Researcher: The target is a bacterial ABM domain-containing protein: MSGQQVTVTARLKVKQGLEDRLREEFEPVIALTRSEDGCINYDLHQSIEDPSLFLLHENWASQAILDLHLQQPYIRALGAKAEEFLVEPPEVKLWQQIVNN

The starting binder is a nanobody: QVQLVETGGGLVQPGGSLKLSCAASGSISSGNIMGWYRQAPGKQRELVATMSSRGTIYSEDSVKGRFTISRDNAKNTVYLQMNSLKPEDTAVYYCNAFDLRSLFREYWGQGTQVTVSS

Predicted structure:
């Protein structure tokens, strides 16, 4: 039973000089995440104005699918290393799209 | 500070059952994921099963059908019912909690020994 689609934004602030480390860490995660059932998109962005600032923009078919994604071993492994290259914990926000027809 | 306290480990014969319990004390968010990992001697710690506060379960294939994870959100307590235990289930079982608001806030218990032998 699918629920309502969930949009996720994750703001990531990288330690100075470790921007390439973030890209390298996320490369395999992006590939794996996009292959998960119910992942609609999983897109990493770098700020034009501040190269140390990154944004993940994601859409998931339901909250339950997002919850399952967040329990994947490779997500947990990435999270365990994040302190090495991020200045602070990611800022993660969940959204519901206001439907337009 | 969050502290996780495991109980329920012990010695059991093959085919037997045990129920592990882990209670979280301190301030933990309502959006947490709780669960169980295990580490056998000389091996890496491995995931057994986890459950989101909404009830979404992720479990290792080798324990599906034998182990059942459940939780009581009001008590911030997670349980692992282990049935049909085998010698290869022998390990230290660790409780884990993970805060969904921050991918980096992880908490680990001290572990409880489960030994399956005749």
């Amino acid at each position: 039973m699918s629920g309502q689609q969930v949009t996720v934004t994750a703001r990531l602030k990288v330690k100075q000089g470790l921007e390439d480390r973030l890209r390298e860490e996320f490369e395999p995660v992006i590939a794996l995440t996009r292959s998960e059932d119910g992942c609609i998109n999983y897109d990493l962005h770098q700020s034009i104005e501040d190269p140390s600032l990154f944004l993940l923009h994601e859409n998931w078919a339901s909250q339950a699918i997002l919850d399952l994604h967040l329990q994947q071993p490779y997500i947990r492994a990435l999270g365990a290393k994040a302190e090495e290259f991020l200045v602070e914990p990611p800022e993660v926000k969940l959204w519901q799209q206001i439907v337009n027809n | 500070q969050v502290q996780l306290v495991e109980t329920g480990g012990g010695l059991v014969q093959p085919g037997g059952s045990l129920k592990l319990s882990c209670a979280a004390s301190g301030s933990i968010s309502s959006g947490n994921i709780m669960g169980w990992y295990r580490q056998a001697p000389g091996k890496q710690r491995e995931l057994v099963a986890t459950m989101s506060s909404r009830g979404t379960i992720y479990s290792e294939d080798s324990v599906k059908g034998r182990f059942t994870i459940s939780r009581d959100n009001a008590k911030n307590t997670v349980y692992l019912q282990m049935n049909s235990l085998k010698p290869e289930d022998t390990a230290v079982y660790y409780c884990n909690a993970f805060d969904l608001r921050s991918l980096f806030r992880e908490y680990w218990g001290q572990g409880t020994q489960v030994t399956v032998s005749s």

Modeller: All structures and effects on binding here are computed predictions, not measurements.

Researcher: Numbering sequentially along each chain, the first candidate changes the binder by Ile57→Leu, Asn96→Trp, Phe98→Asp and Leu103→Val. Asn96 and Phe98 contact target Arg76, while Ile57 and Leu103 only graze the target. Does this disrupt association?

Modeller: No, predicted association is about the same, so the starting design remains the running best. Asp98 forms a salt bridge with target Arg76, Trp96 rests against that arginine, and Val103 meets target Pro89 and Pro90. Binder Tyr37 loses its hydrogen bond to Arg76, so gains and losses may cancel.

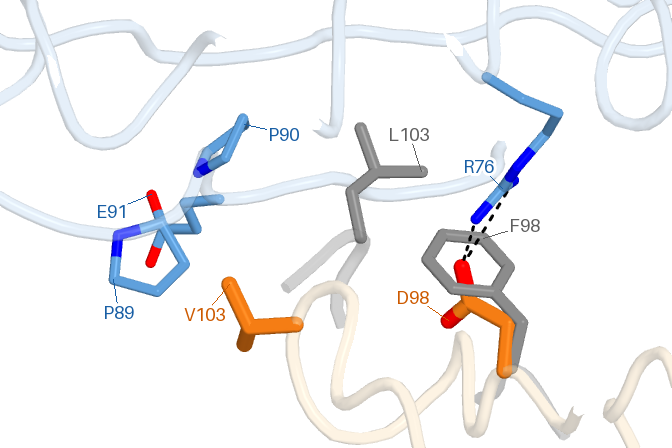
Leu103→Val and Phe98→Asp near target Arg76, Pro89 and Pro90, with the old binder laid onto the new pose (old side chains gray, new orange, target blue). Dashes in these pictures mark polar contacts in a single prediction; the text counts only contacts that most of the models share.

Researcher: Binder Ser52 and Arg54 bond with target Asp67, Tyr58 lies against target Gln71 and Pro73, and Leu103 grazes target Gly79. What's the likely effect of Ser52→Gly, Arg54→Lys, Tyr58→Phe and Leu103→Ile?

Modeller: Likely a large loss in binding, with no reliable bound arrangement. Glycine removes the hydroxyl that suits target Asp67, which may contribute.

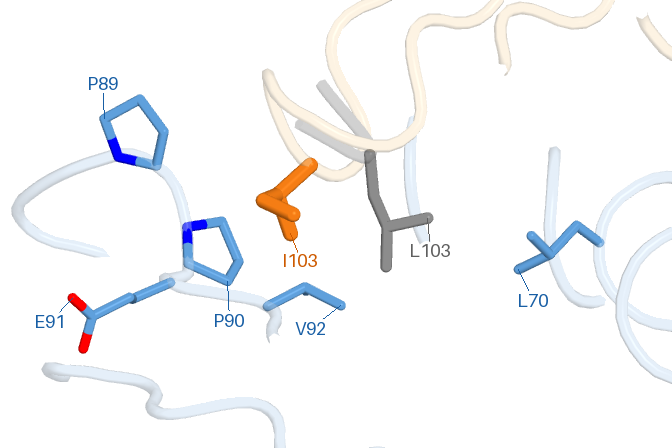
Leu103→Ile near target Leu70, Pro90 and Val92.

Researcher: Is binding diminished with Ser52→Tyr, Asn96→Glu, Leu100→Tyr and Leu103→Asn? The old residues touch target Asp67, Arg76, Leu70 and, faintly, Gly79, respectively.

Modeller: Yes, predicted binding is greatly diminished, and the binder cannot be placed with confidence. Two bulky tyrosines might crowd the target helix carrying Asp67 and Leu70.

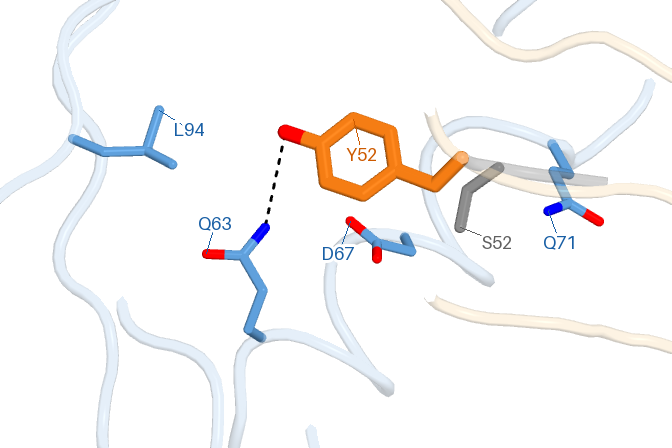
Ser52→Tyr near target Gln63, Asp67 and Gln71.

Researcher: Do Thr56→Ser, Tyr58→Phe and Phe104→Thr favour binding or disfavour it? On the target, Thr56 touches Asp67, Leu68 and Gln71, Tyr58 touches Gln71 and Pro73, and Phe104 covers Gly79, Ala82 and Pro90.

Modeller: They disfavour it in the prediction, leaving the new contacts uncertain. Each change trims an interface side chain, so reduced packing is a plausible cause.

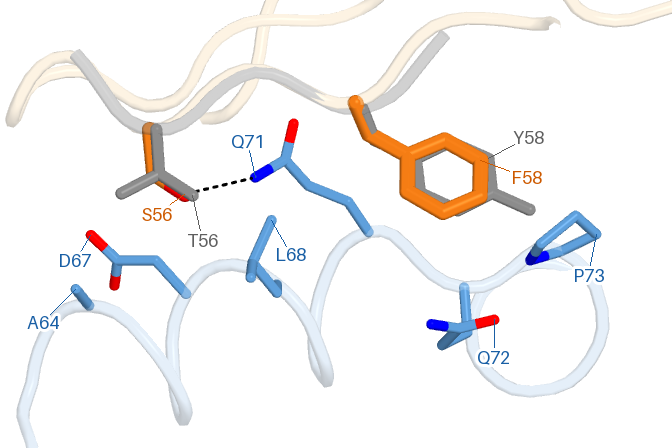
Thr56→Ser and Tyr58→Phe near target Asp67, Leu68, Gln71 and Pro73.

Researcher: Compared with the running best, do Ile33→Thr, Leu100→Val and Ser102→Asn improve binding? Ile33 and Leu100 both lean on target Leu70, Ile33 also on Gln71, and Ser102 has no lasting contact.

Modeller: No, predicted binding declines sharply, and no dependable complex emerges. Smaller side chains at binder positions 33 and 100 may leave target Leu70 poorly covered.

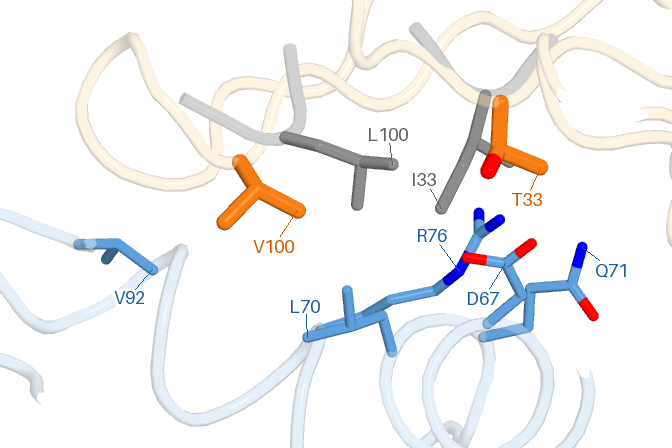
Ile33→Thr and Leu100→Val near target Leu70 and Gln71.

Researcher: Do Arg54→Gly, Thr56→Val, Phe104→Glu and Glu106→Asp disrupt association? Arg54 and Glu106 form salt bridges with target Asp67 and Arg76, respectively. Thr56 sits against target Asp67 and Leu68, and Phe104 against the patch around Pro90.

Modeller: No, modelled association is essentially unaffected, and the changes are not kept. Gly54 gives up its salt bridge and Glu104 has no stable contact, but Val56 adds packing with target Ala64 and Asp106 still pairs with Arg76. Binder Arg54 and Phe104 thus seem dispensable in this combination.

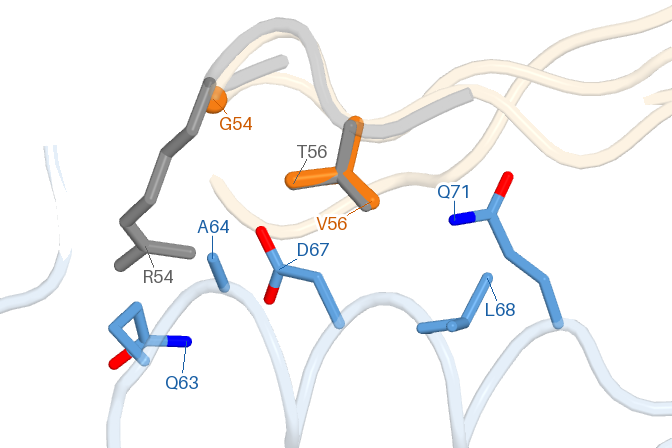
Thr56→Val and Arg54→Gly near target Ala64, Asp67 and Leu68.

Researcher: What's the likely effect of Arg54→Pro, Arg101→Trp and Phe104→Tyr? Arg54 touches target Gln63 and Asp67, Arg101 has no regular partner, and Phe104 covers target Gly79, Ala82 and Pro90.

Modeller: Likely a large loss in binding, without a trustworthy pose. Proline could distort the binder's CDR2 loop, or the new aromatic side chains could fit poorly in CDR3.

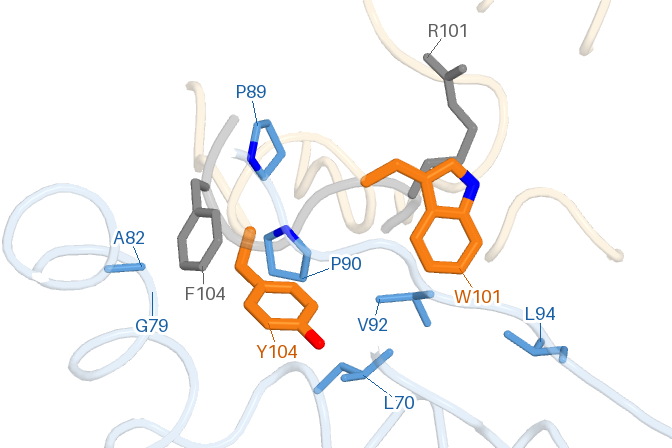
Phe104→Tyr and Arg101→Trp near target Ala82, Pro90 and Val92.

Researcher: Is binding diminished with Arg54→Phe, Phe98→Tyr and Ser102→Arg? Arg54 pairs with target Asp67, Phe98 lies against target Arg76, and Ser102 makes no consistent contact.

Modeller: Yes, it is predicted to be diminished. The binder's placement is uncertain, so contacts cannot explain why.

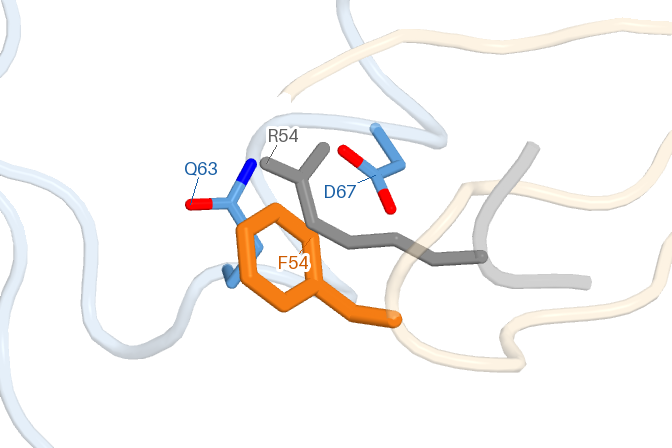
Arg54→Phe near target Gln63 and Asp67.

Researcher: Do Leu100→Lys, Arg101→Leu and Arg105→Pro, all in CDR3, favour binding or disfavour it? Leu100 touches target Leu70, and neither arginine holds a contact with the target.

Modeller: They favour predicted binding, and this becomes the running best. Lys100 still lies against target Leu70 and adds a salt bridge to Asp67, as suits a long hydrocarbon stem with a charged tip. Leu101 packs against target Val92, and their backbones hydrogen-bond. Pro105 stays out of steady contact.

Meanwhile, binder Arg54 loses its salt bridge, Ile33 leaves target Leu70, and Phe104 trades target Gly79 for Glu83 and Glu88. The contacts at 100 and 101 plausibly explain the gain, though no change is isolated.

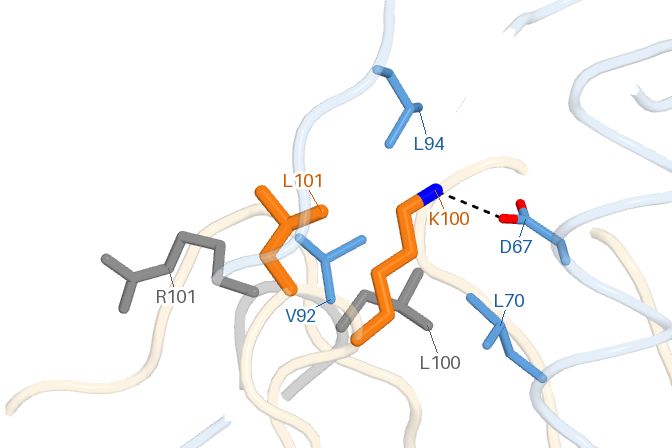
Leu100→Lys and Arg101→Leu near target Asp67, Leu70 and Val92.

Researcher: Against that running best, do Ile33→Ser, Phe98→Leu and Phe104→Leu improve binding? Ile33 touches target Gln71, Phe98 target Arg76, and Phe104 a target patch spanning Ala82 to Pro90.

Modeller: No, expected binding declines steeply, with no convincing pose. All three side chains shrink, which may remove too much nonpolar surface at once.

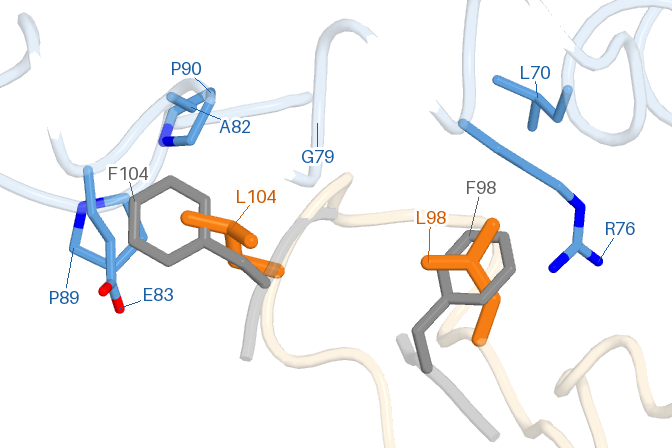
Phe104→Leu and Phe98→Leu near target Arg76, Ala82 and Pro90.

Researcher: Does Tyr58→Ser alone disrupt association? This CDR2 tyrosine rests on target Leu68, Gln71 and Pro73.

Modeller: Yes, modelled association weakens. Ser58 touches target Gln71 and makes a backbone hydrogen bond with it, but misses Leu68 and Pro73. Although binder Leu103 picks up target Val92, serine seems too small to replace the ring's packing.

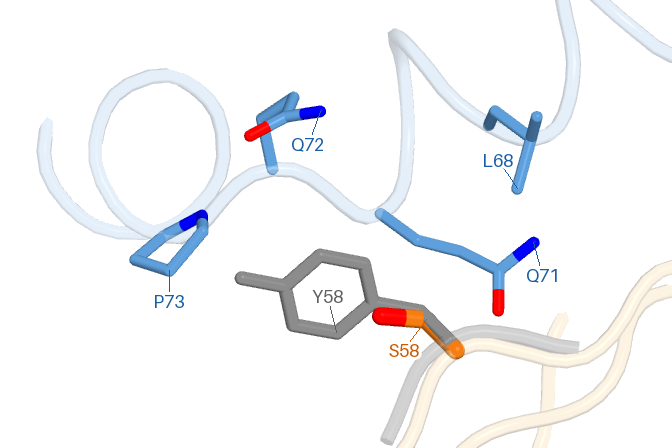
Tyr58→Ser near target Leu68, Gln71 and Pro73.

Researcher: What's the likely effect of Arg54→Gly, Tyr58→Leu, Asp99→Glu and Glu106→Asp? Arg54 now touches only target Gln63, Tyr58 sits as before, Asp99 has no stable contact, and Glu106 pairs with target Arg76.

Modeller: Likely a large gain in binding, and all four changes are carried forward. Leu58 fits against target Leu68, Gln71 and Gln72, with a backbone hydrogen bond to Gln71. Asp106 keeps the salt bridge, while Gly54 and Glu99 have no steady partners.

Binder Phe98 and Leu103 now reach target Leu70, and Lys100 hydrogen-bonds to target Gln63. Binder Met51 loses its bond to target Gln71, and Phe104 leaves target Glu83 and Glu88. Leucine may fit the helix more snugly, and removing Arg54 may make room for Lys100, but the credit cannot be divided.

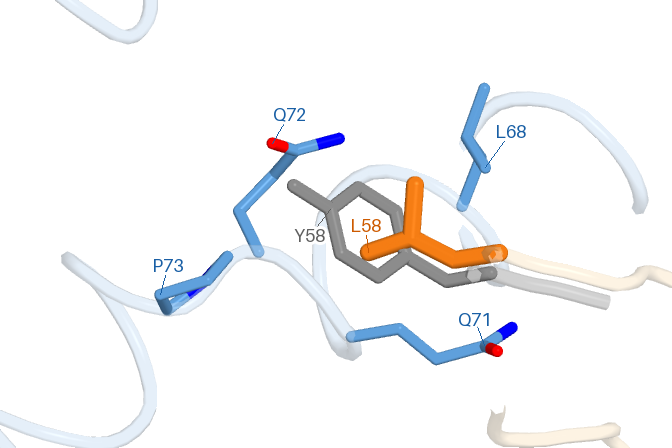
Tyr58→Leu near target Leu68, Gln71 and Gln72.

Researcher: Is binding diminished with Thr56→Tyr, Phe98→Trp and Ser102→Trp? On the target, Thr56 contacts Asp67, Leu68 and Gln71, Phe98 contacts Leu70, Gln71 and Arg76, and Ser102 brushes Pro89 and Pro90.

Modeller: Yes, predicted binding is much diminished, and the bound geometry is unresolved. These larger rings may overfill the interface.

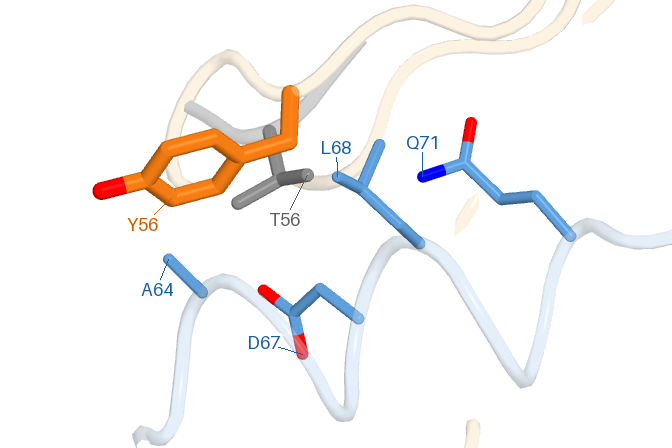
Thr56→Tyr near target Asp67, Leu68 and Gln71.

Researcher: Does Gly31→His favour binding or disfavour it? This CDR1 glycine has no persistent target contact.

Modeller: It favours predicted binding and joins the running best. His31 has no persistent contact either, so the contacts do not explain the gain. An indirect effect on loop shape is possible.

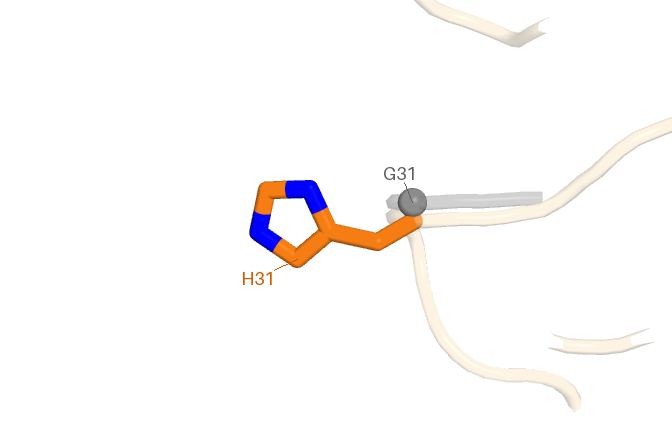
Gly31→His, with no target residue close enough to draw.

Researcher: Compared with the running best, do Thr50→Asn, Ser52→Arg, Ile57→Ser and Leu58→Ile improve binding? Thr50 hydrogen-bonds to target Gln71 and Ser52 to target Asp67. Ile57 skims that helix, and Leu58 lies on its Leu68, Gln71 and Gln72.

Modeller: No, computed binding declines greatly, with no reliable placement. Arginine may be too large for position 52. Glycine and tyrosine there also accompany large losses, suggesting a need for a small hydrogen-bonding residue, though each comes with other changes.

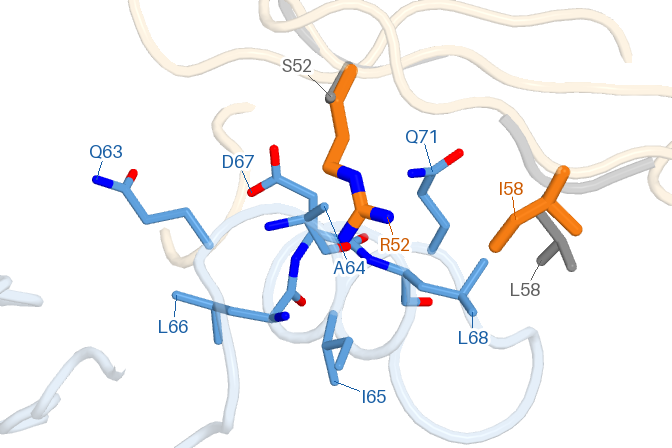
Ser52→Arg and Leu58→Ile, laid onto the earlier design's pose, near target Asp67, Leu68 and Gln71.

Researcher: Do Leu58→Glu, Lys100→Met, Leu101→Trp and Phe104→Met disrupt association? The old residues' target partners include Leu68, Asp67, Val92 and Pro90, respectively.

Modeller: Yes, predicted association is severely disrupted, and the new contacts are unclear. Methionine cannot keep the salt bridge to target Asp67, and Glu58 would put a charge beside target Leu68. Either could contribute.

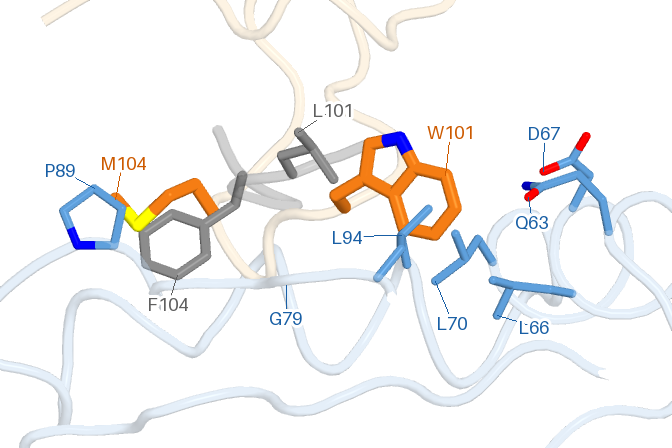
Leu101→Trp and Phe104→Met near target Leu70, Pro89 and Leu94.

Researcher: What's the likely effect of Leu58→Tyr, Phe104→Tyr and Asp106→Gly? On the target, Leu58 touches Leu68, Gln71 and Gln72, Phe104 touches Ala82, Leu86, Pro89 and Pro90, and Asp106 pairs with Arg76.

Modeller: Likely a large loss in binding. Both tyrosines still pack, and Tyr104 makes a backbone hydrogen bond with target Arg76, but Gly106 forfeits the salt bridge. Binder Leu101 loses its backbone bond to target Val92, and Phe98 and Leu103 leave target Leu70. Removing the acidic anchor may let CDR3 shift, though the tyrosines could share the blame.

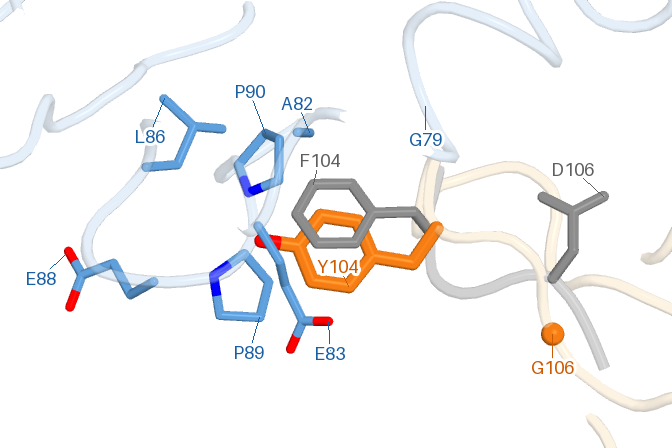
Phe104→Tyr and Asp106→Gly near target Ala82, Glu83, Pro89 and Pro90.

Researcher: Which design is best overall?

Modeller: The one carrying Gly31→His, Arg54→Gly, Tyr58→Leu, Asp99→Glu, Leu100→Lys, Arg101→Leu, Arg105→Pro and Glu106→Asp. It is predicted to bind far better than the start, with a confidently modelled interface. Its sequence is: QVQLVETGGGLVQPGGSLKLSCAASGSISSHNIMGWYRQAPGKQRELVATMSSGGTILSEDSVKGRFTISRDNAKNTVYLQMNSLKPEDTAVYYCNAFEKLSLFPDYWGQGTQVTVSS

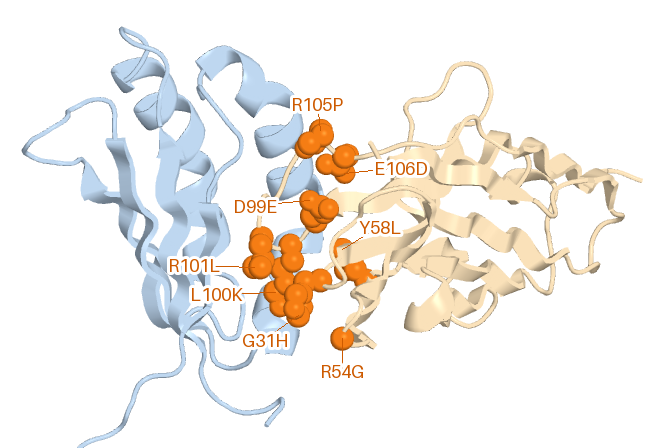
The whole final complex, with the target pale blue, the binder pale orange and side chains that differ from the start as orange spheres.

Researcher: What does this target want from a binder?

Modeller: Along the target helix from Gln63 to Gln71, the predictions favour compact hydrogen-bonding residues, namely binder Thr50, Ser52 and Thr56, beside nonpolar Ile33 and Leu58. Lysine suits binder position 100, where it serves both target Asp67 and Leu70.

Elsewhere in CDR3, they favour an acid at 106 and Phe98 against target Arg76, with leucines at 101 and 103 against target Val92. Binder Phe104 covers the nonpolar target patch around Pro90, although one candidate holds level without it. Binder His31 helps for reasons unknown, and position 54 needs no side chain.

The predictions argue against bulky residues at 52 and 56, small polar ones at 33 and 58, and removing the charges at 100 and 106. Only Tyr58→Ser and Gly31→His appear alone, so the other preferences are inferred from combined changes.